The starting design was a 94-residue minibinder directed at a PadR family transcriptional regulator from a Candidatus Bathyarchaeota archaeon.

Target sequence: MYSRALPTPYLNTGYTRIFERGDLRFLILNLLRKRSNHGYGLMKAISEEFQYTPSPGVLYPTLQMLEDMGYVKATQENNRKVYSITDEGIKYLEENYDIVRRIEAAHTYIDKFMLRKDIIETNRLLLMNYPYLSQKKIEKIHDTIREMNRRIREIIFE

Starting binder sequence: SDDSSSLIIIFLFPDDNGIQTIFFVAVDDGDSKVEFFRLEVKLDDGKLTEDNKKEIADFLRENLPGLSEDDVEALVELVAERAGTDSFFMYEYD

The binder's fourth strand paired with the target's backbone from Gln51 to Ser55. Binder Phe11, Phe13 and Phe23 formed an aromatic cluster against the target helix bearing Leu127 and Met128, while binder Glu81, Asp86 and Glu92 made salt bridges to target Lys44, Arg124 and Arg17, respectively. All structures and effects described here were computed, with none measured experimentally. Each round mutated the best design so far, called the reference.

The first round changed aspartate 29 to glutamate, phenylalanine 36 to leucine, phenylalanine 88 to tyrosine and glutamate 92 to aspartate. Predicted affinity rose, and this design became the reference. The longer Glu29 reached from its loop to form a salt bridge with target Arg17. Asp92, on the fourth strand, kept the backbone pairing and bridged to both target Arg17 and Arg21. Leu36 traded target Leu6 and Leu127 for Tyr130, and Tyr88 retained only Met114 of its former partners. Better charge pairing is a plausible explanation, although no mutation was isolated.

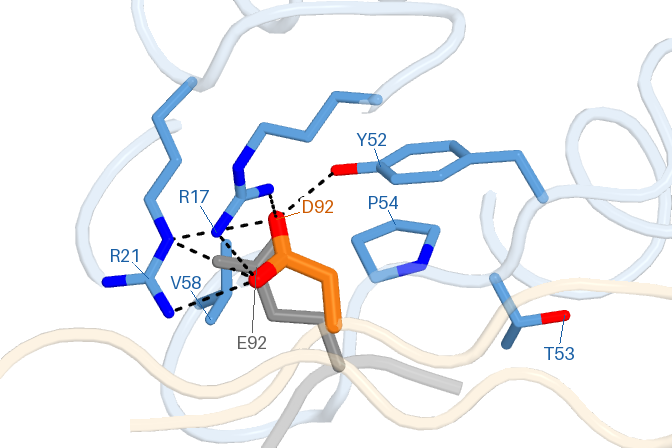
Glutamate 92 to aspartate is shown near target Arg17, Arg21 and Tyr52, with the old side chain gray, the new one orange and target residues blue. Only one of the repeated predictions is pictured each time, with dashes for its possible hydrogen bonds; only those that persist from model to model count as bonds in the text.

The second round combined phenylalanine 23 to methionine, glutamate 40 to serine, phenylalanine 89 to tyrosine and tyrosine 91 to arginine. Predicted affinity fell sharply, and the reference was kept. The binder could not be placed reliably, leaving only the old contacts to interpret. Binder Phe23 had rested on target Leu127 and Met128, Phe89 on Gln51, and Tyr91 on Thr53 and Ser55; Glu40 had no regular partner. Removing rings from two contact patches at once may have been too costly.

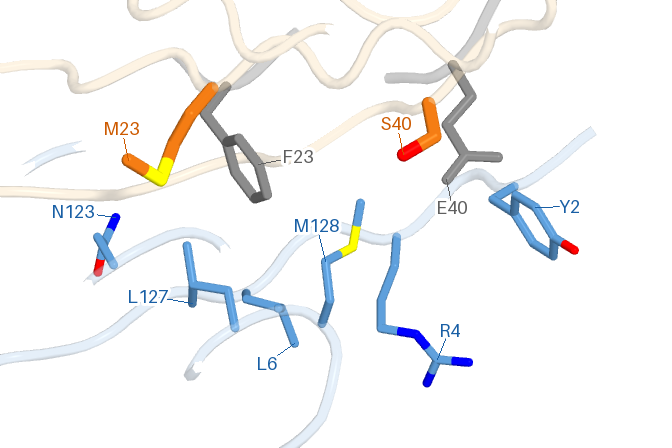
Phenylalanine 23 to methionine and glutamate 40 to serine are shown with target Tyr2, Arg4, Leu6, Leu127 and Met128.

Next, glutamate 35 to aspartate and arginine 38 to threonine, both on the third strand, were computed to be unfavorable and were dropped. Asp35 brushed target Ala5 and Leu6, where the glutamate had made no lasting contact. Position 38 exchanged a marginal contact with target Met128 for one with Tyr2. Such faint contacts did not explain the loss.

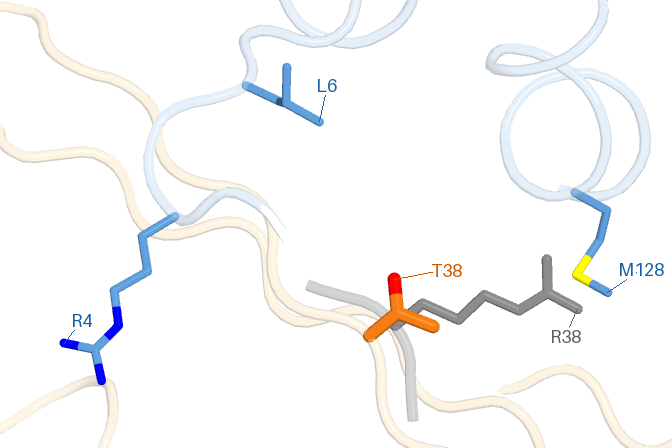
Arginine 38 to threonine is shown beside target Arg4, Leu6 and Met128.

The fourth round introduced leucine 7 to methionine, phenylalanine 13 to tyrosine, phenylalanine 37 to isoleucine and phenylalanine 89 to tyrosine. Predicted affinity fell, so the reference stood. Met7 lay closer against target Arg17, position 37 stayed clear of the target, and Tyr89 still met Gln51. On the first strand, however, Tyr13 kept target Arg124 and Leu127 but lost Asn123 and Met128, and binder Glu77 lost its hydrogen bond to target Tyr40. The added hydroxyl at position 13 may have fitted poorly against a largely nonpolar patch.

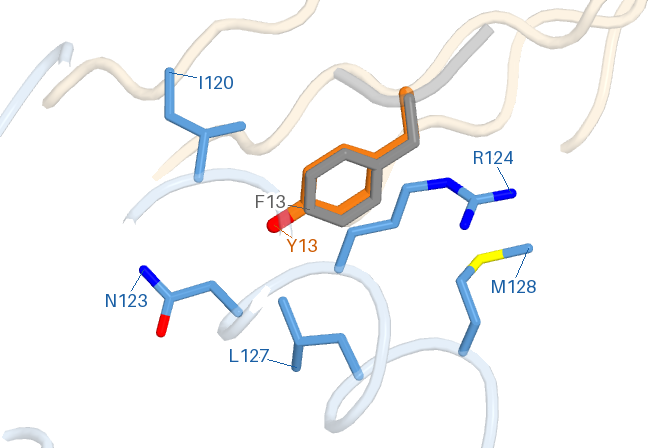
Phenylalanine 13 to tyrosine is shown with target Asn123, Arg124, Leu127 and Met128.

Glutamate 77 to aspartate, tested alone in the fifth round, left predicted affinity essentially unchanged and was not adopted. From the binder's second helix, either carboxylate could accept a hydrogen bond from target Tyr40, which suggests that its exact reach mattered little.

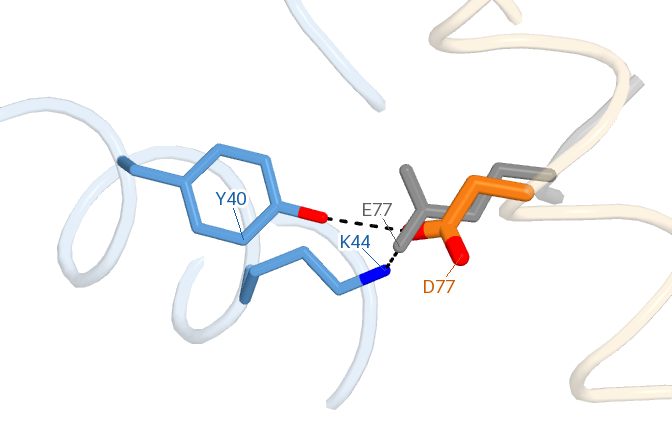
Glutamate 77 to aspartate is shown near target Tyr40 and Lys44.

The sixth round reversed two earlier mutations, changing glutamate 29 to aspartate and tyrosine 88 to phenylalanine. The pair was computed to be unfavorable and was discarded. Phe88 still lay against target Met114, but the shorter Asp29 no longer bridged to Arg17. Binder Asp92 and Tyr93 also lost their polar contacts with target Arg21. The weakened network around the two arginines seems the likelier cause.

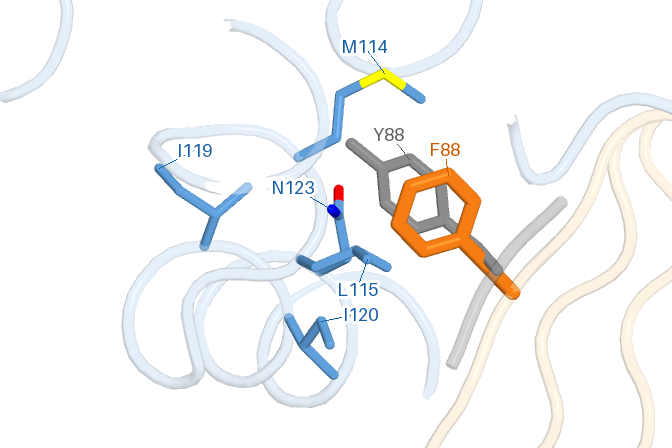
Tyrosine 88 to phenylalanine is shown with target Met114, Leu115 and Ile120.

With leucine 36 to lysine, predicted affinity held steady, and the reference stayed as it was. Both third-strand side chains leaned on target Tyr130. Lysine's hydrocarbon stem can stand in for leucine where its charged tip is free to reach water, as may have happened here.

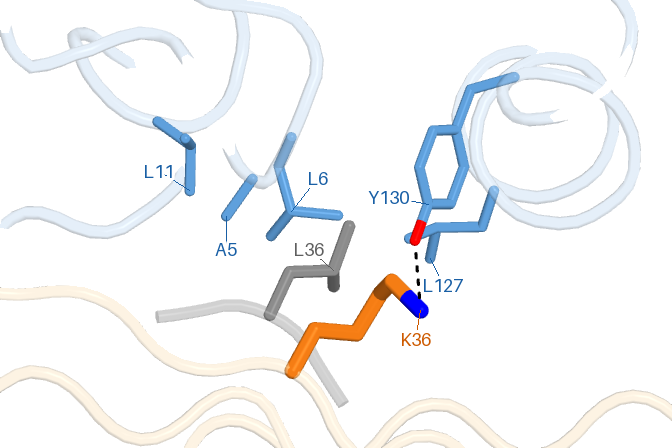
Leucine 36 to lysine is shown near target Leu6, Leu127 and Tyr130.

In the eighth round, phenylalanine 13 to proline caused a large fall in predicted affinity and was rejected. The ring had spanned target Asn123, Arg124, Leu127 and Met128; without it, no trustworthy binding arrangement emerged. Proline offers much less surface and lacks a backbone amide hydrogen, so it probably disturbed the binder's first strand as well as the packing.

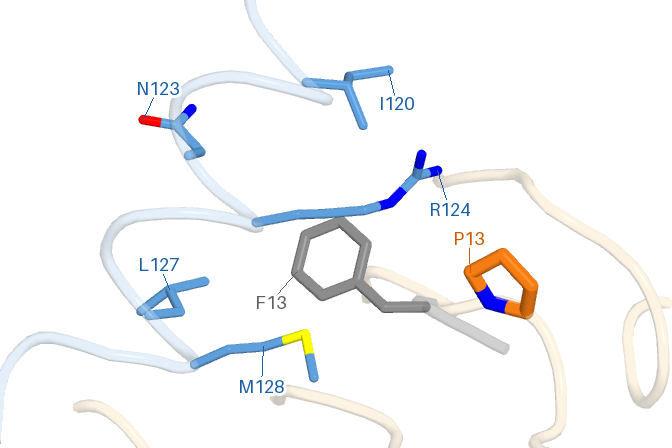
Phenylalanine 13 to proline is shown against target Asn123, Arg124, Leu127 and Met128.

The ninth round paired arginine 38 to glutamate with aspartate 92 to histidine. This was computed to be strongly unfavorable, and the reference remained. The binder's position again became uncertain. Arg38 had only grazed target Met128, whereas Asp92 had bridged to Arg17 and Arg21 and hydrogen-bonded to Tyr52. Histidine, bulkier and without negative charge, would be a poor partner for two arginines, making it the main suspect.

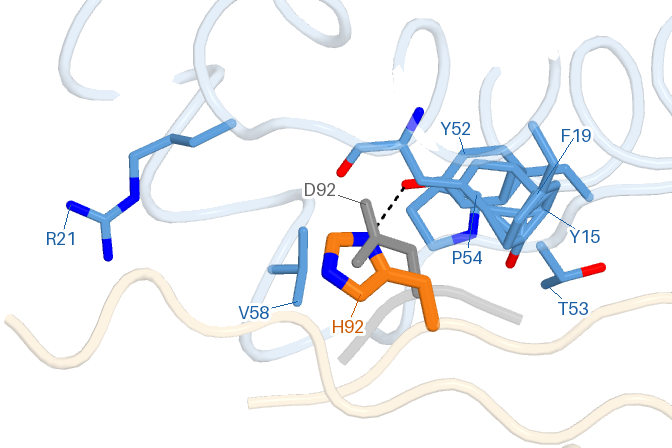
Aspartate 92 to histidine is shown with target Arg21, Tyr52, Thr53 and Val58.

Tyrosine 88 to phenylalanine, now with methionine 90 to valine, made no appreciable difference to predicted affinity, and neither was kept. On the fourth strand, Phe88 preserved the contact with target Met114, while Val90 preserved the packing on Tyr52 and the backbone bonds to Gln51 and Thr53. Unless the effects cancelled, the hydroxyl at position 88 was dispensable, which points to position 29 as the source of the sixth round's loss.

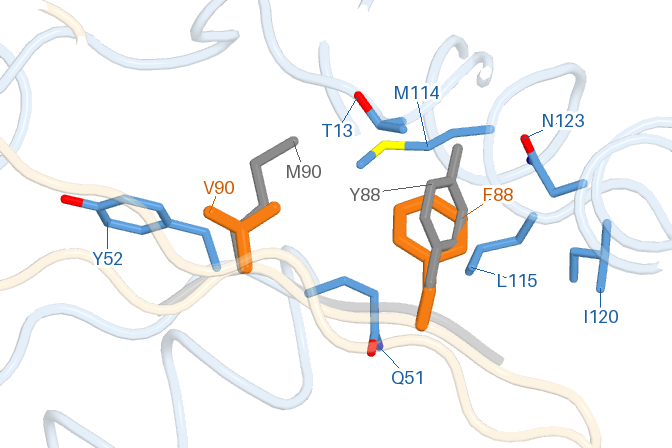
Methionine 90 to valine and tyrosine 88 to phenylalanine are shown with target Gln51, Tyr52, Met114 and Leu115.

The eleventh round joined leucine 7 to tryptophan with phenylalanine 13 to tyrosine. Predicted affinity fell, and both were set aside. Trp7 spread across target Tyr15, Thr16 and Arg17, a loop the leucine had scarcely reached. Tyr13 lost target Asn123 but gained a hydrogen bond to the Arg124 backbone. Added contact evidently did not guarantee a better fit. Since both Tyr13 variants also enlarged or lengthened residue 7, either position could have been responsible.

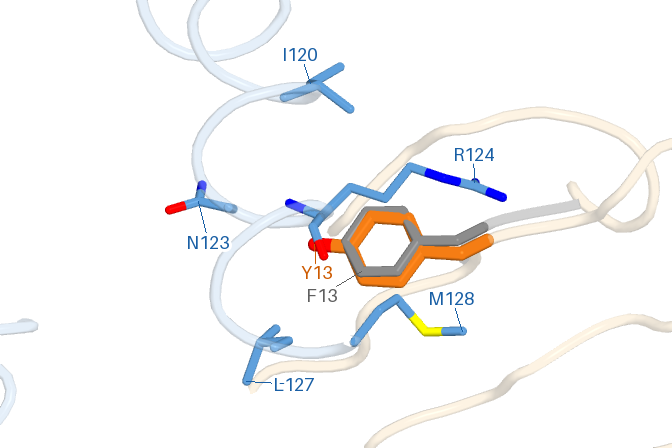
Phenylalanine 13 to tyrosine is shown beside target Ile120, Arg124, Leu127 and Met128.

Methionine 90 to glutamine was computed to be favorable, and this single mutant became the reference. Gln90 kept the strand pairing and the contact with target Tyr52, while adding packing on Ile18 and hydrogen bonds to the backbone of Thr16 and Ile18. Its amide apparently satisfied polar groups on the target loop that neither methionine nor valine could.

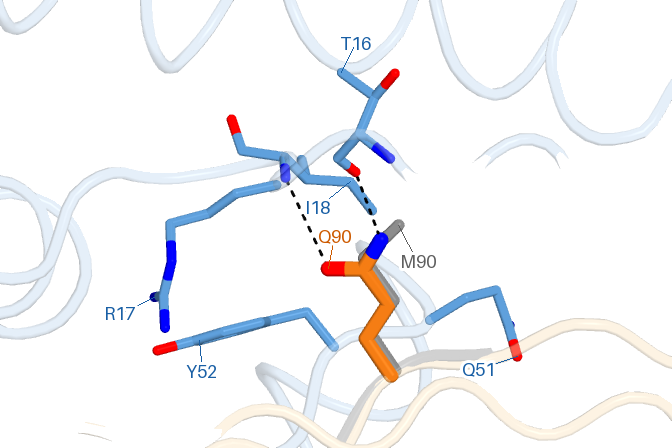
Methionine 90 to glutamine is shown with target Thr16, Arg17, Ile18, Gln51 and Tyr52.

The thirteenth round tested valine 25 to isoleucine with arginine 38 to glutamate. Predicted affinity stayed about level, so the reference was unchanged. Ile25 reached from the second strand to target Tyr15, which valine had not engaged. Glu38 replaced a glancing contact with target Met128 by backbone pairing and a salt bridge with Arg4. These gains brought no net computed benefit, but the tolerance of Glu38 further implicated His92 in the ninth round.

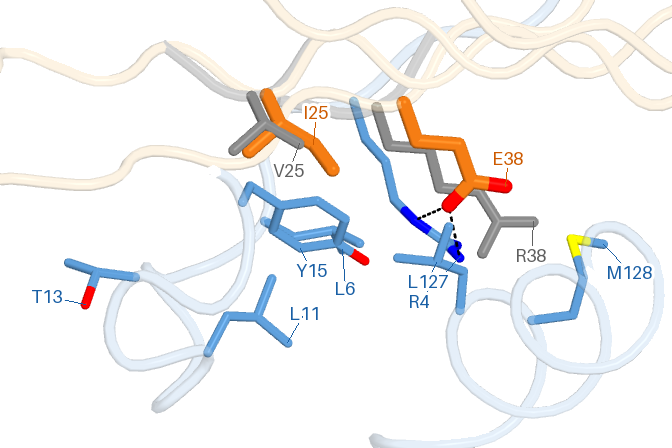
Arginine 38 to glutamate and valine 25 to isoleucine are shown with target Arg4, Tyr15 and Met128.

When isoleucine 9 to alanine accompanied valine 25 to isoleucine, predicted affinity rose, and both entered the reference. Ala9, on the first strand, largely withdrew from target Tyr15, while Ile25 on the neighboring strand took up contact with it. Because Ile25 had brought no gain alongside Glu38, the smaller residue 9 may have made room for a better fit, although alanine was never tested alone.

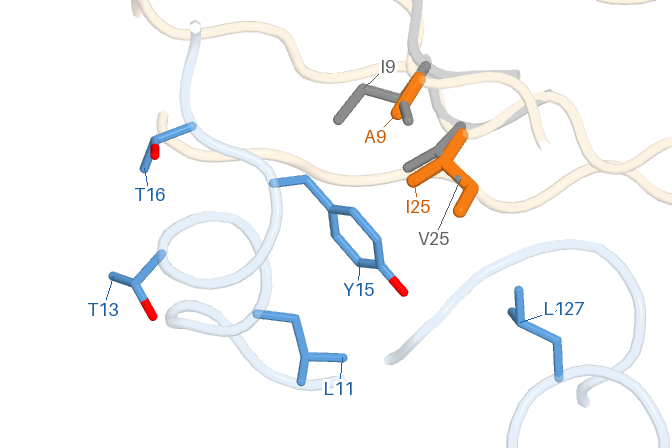
Valine 25 to isoleucine and isoleucine 9 to alanine are shown near target Leu11, Tyr15 and Thr16.

The fifteenth round changed phenylalanine 11 to asparagine and glutamine 90 to histidine. Predicted affinity fell steeply, and neither mutation was retained. The small, polar Asn11 gave up the ring's contacts with target Tyr15, Asn123 and Leu127, and binder Phe13 came away from Arg124 and Leu127. His90 maintained strand pairing and lay against target Arg17 and Tyr52, but lacked glutamine's hydrogen bonds to the loop. New contacts from binder Ser6, Ile8 and Leu12 apparently could not offset damage at two sites.

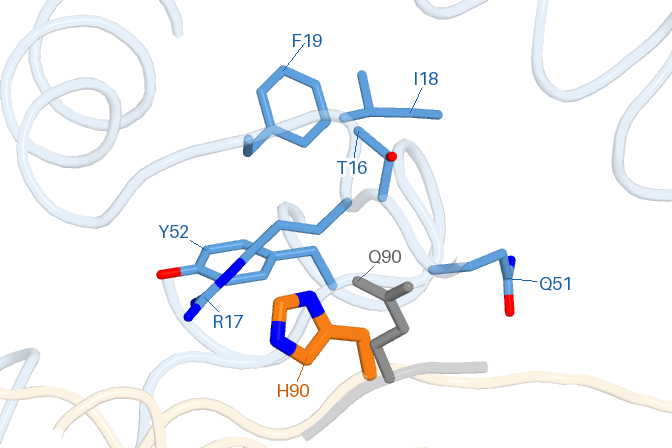
Glutamine 90 to histidine is shown with target Thr16, Arg17, Ile18 and Tyr52.

Alanine 74 to valine with tyrosine 93 to valine was computed to be favorable, giving a new reference. On the second helix, Val74 reached the nonpolar target residues Met43 and Pro56, where alanine had made no steady contact. Val93 kept the hydrogen bond to target Arg21, which used the binder's backbone and needed no ring. Binder Asp70 also settled against target Pro56, and Asp92 against Val58. Closer packing is a reasonable explanation, though the two mutations were not separated.

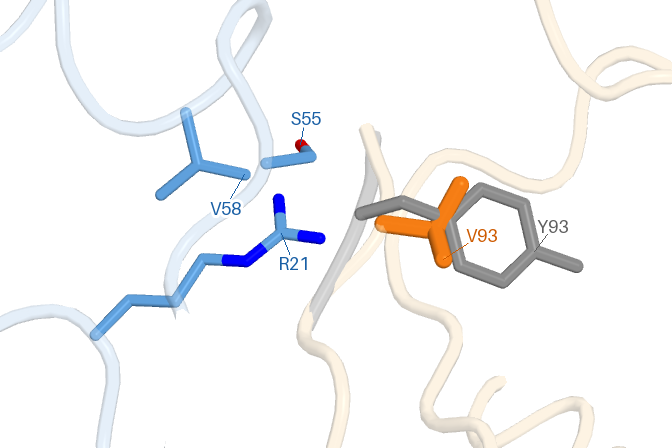
Tyrosine 93 to valine is shown near target Arg21, Ser55 and Val58.

The seventeenth round changed aspartate 70 to glycine and arginine 82 to leucine, both on the second helix. Predicted affinity fell, and the reference was retained. Gly70 kept only a trace of the contact with target Pro56, and Leu82 could not replace arginine's hydrogen bonds to Ser47 and Gln51. Either loss, or glycine's tendency to loosen a helix, could account for the result.

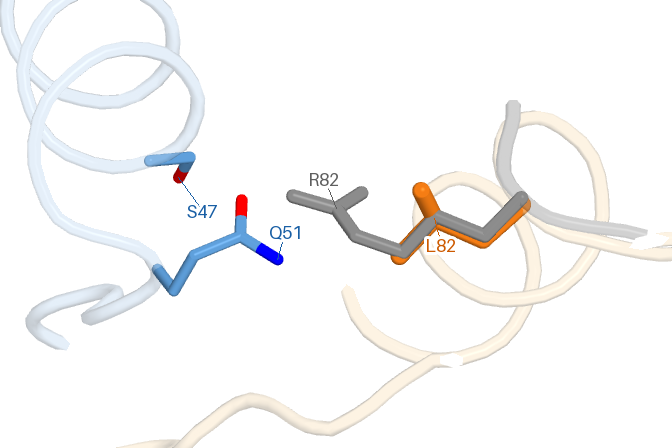
Arginine 82 to leucine is shown with target Ser47 and Gln51.

The best design was therefore the one from the sixteenth round, with a confidently modelled interface and a predicted affinity far above that of the start. It carried Ala9, Ile25, Glu29, Leu36, Val74, Tyr88, Gln90, Asp92 and Val93.

Final binder sequence: SDDSSSLIAIFLFPDDNGIQTIFFIAVDEGDSKVELFRLEVKLDDGKLTEDNKKEIADFLRENLPGLSEDDVEVLVELVAERAGTDSYFQYDVD

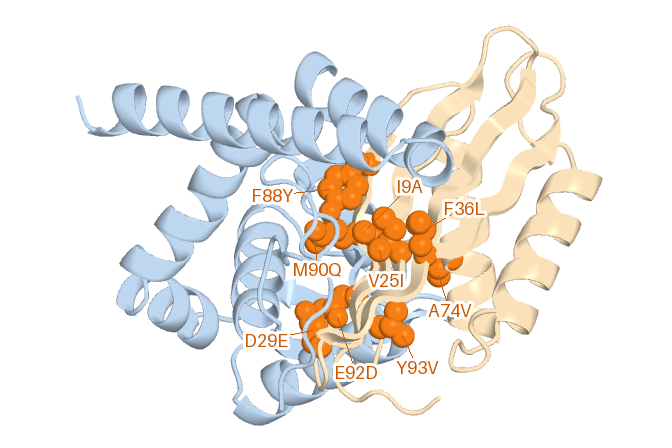
The whole final complex is shown with the target pale blue, the binder pale orange and side chains that differ from the start as orange spheres.

For this target, the predictions favor a binder strand paired with target Gln51 to Ser55, carrying glutamine at 90 to bond with the Thr16 and Ile18 backbone and aspartate at 92 to meet Arg17 and Arg21, supported by glutamate at 29. They favor phenylalanines at binder positions 11, 13 and 23 against the target helix around Leu127, and alanine at 9 together with isoleucine at 25. On the binder's second helix, they favor valine at 74 for target Met43 and Pro56, and arginine at 82 for Ser47 and Gln51. Binder positions 36, 77 and 88 tolerated the alternatives tried. The predictions argue against proline at 13 and, with less certainty because the mutations came in groups, against other replacements in the aromatic cluster, histidine at 90 or 92, and a shorter acid at 29.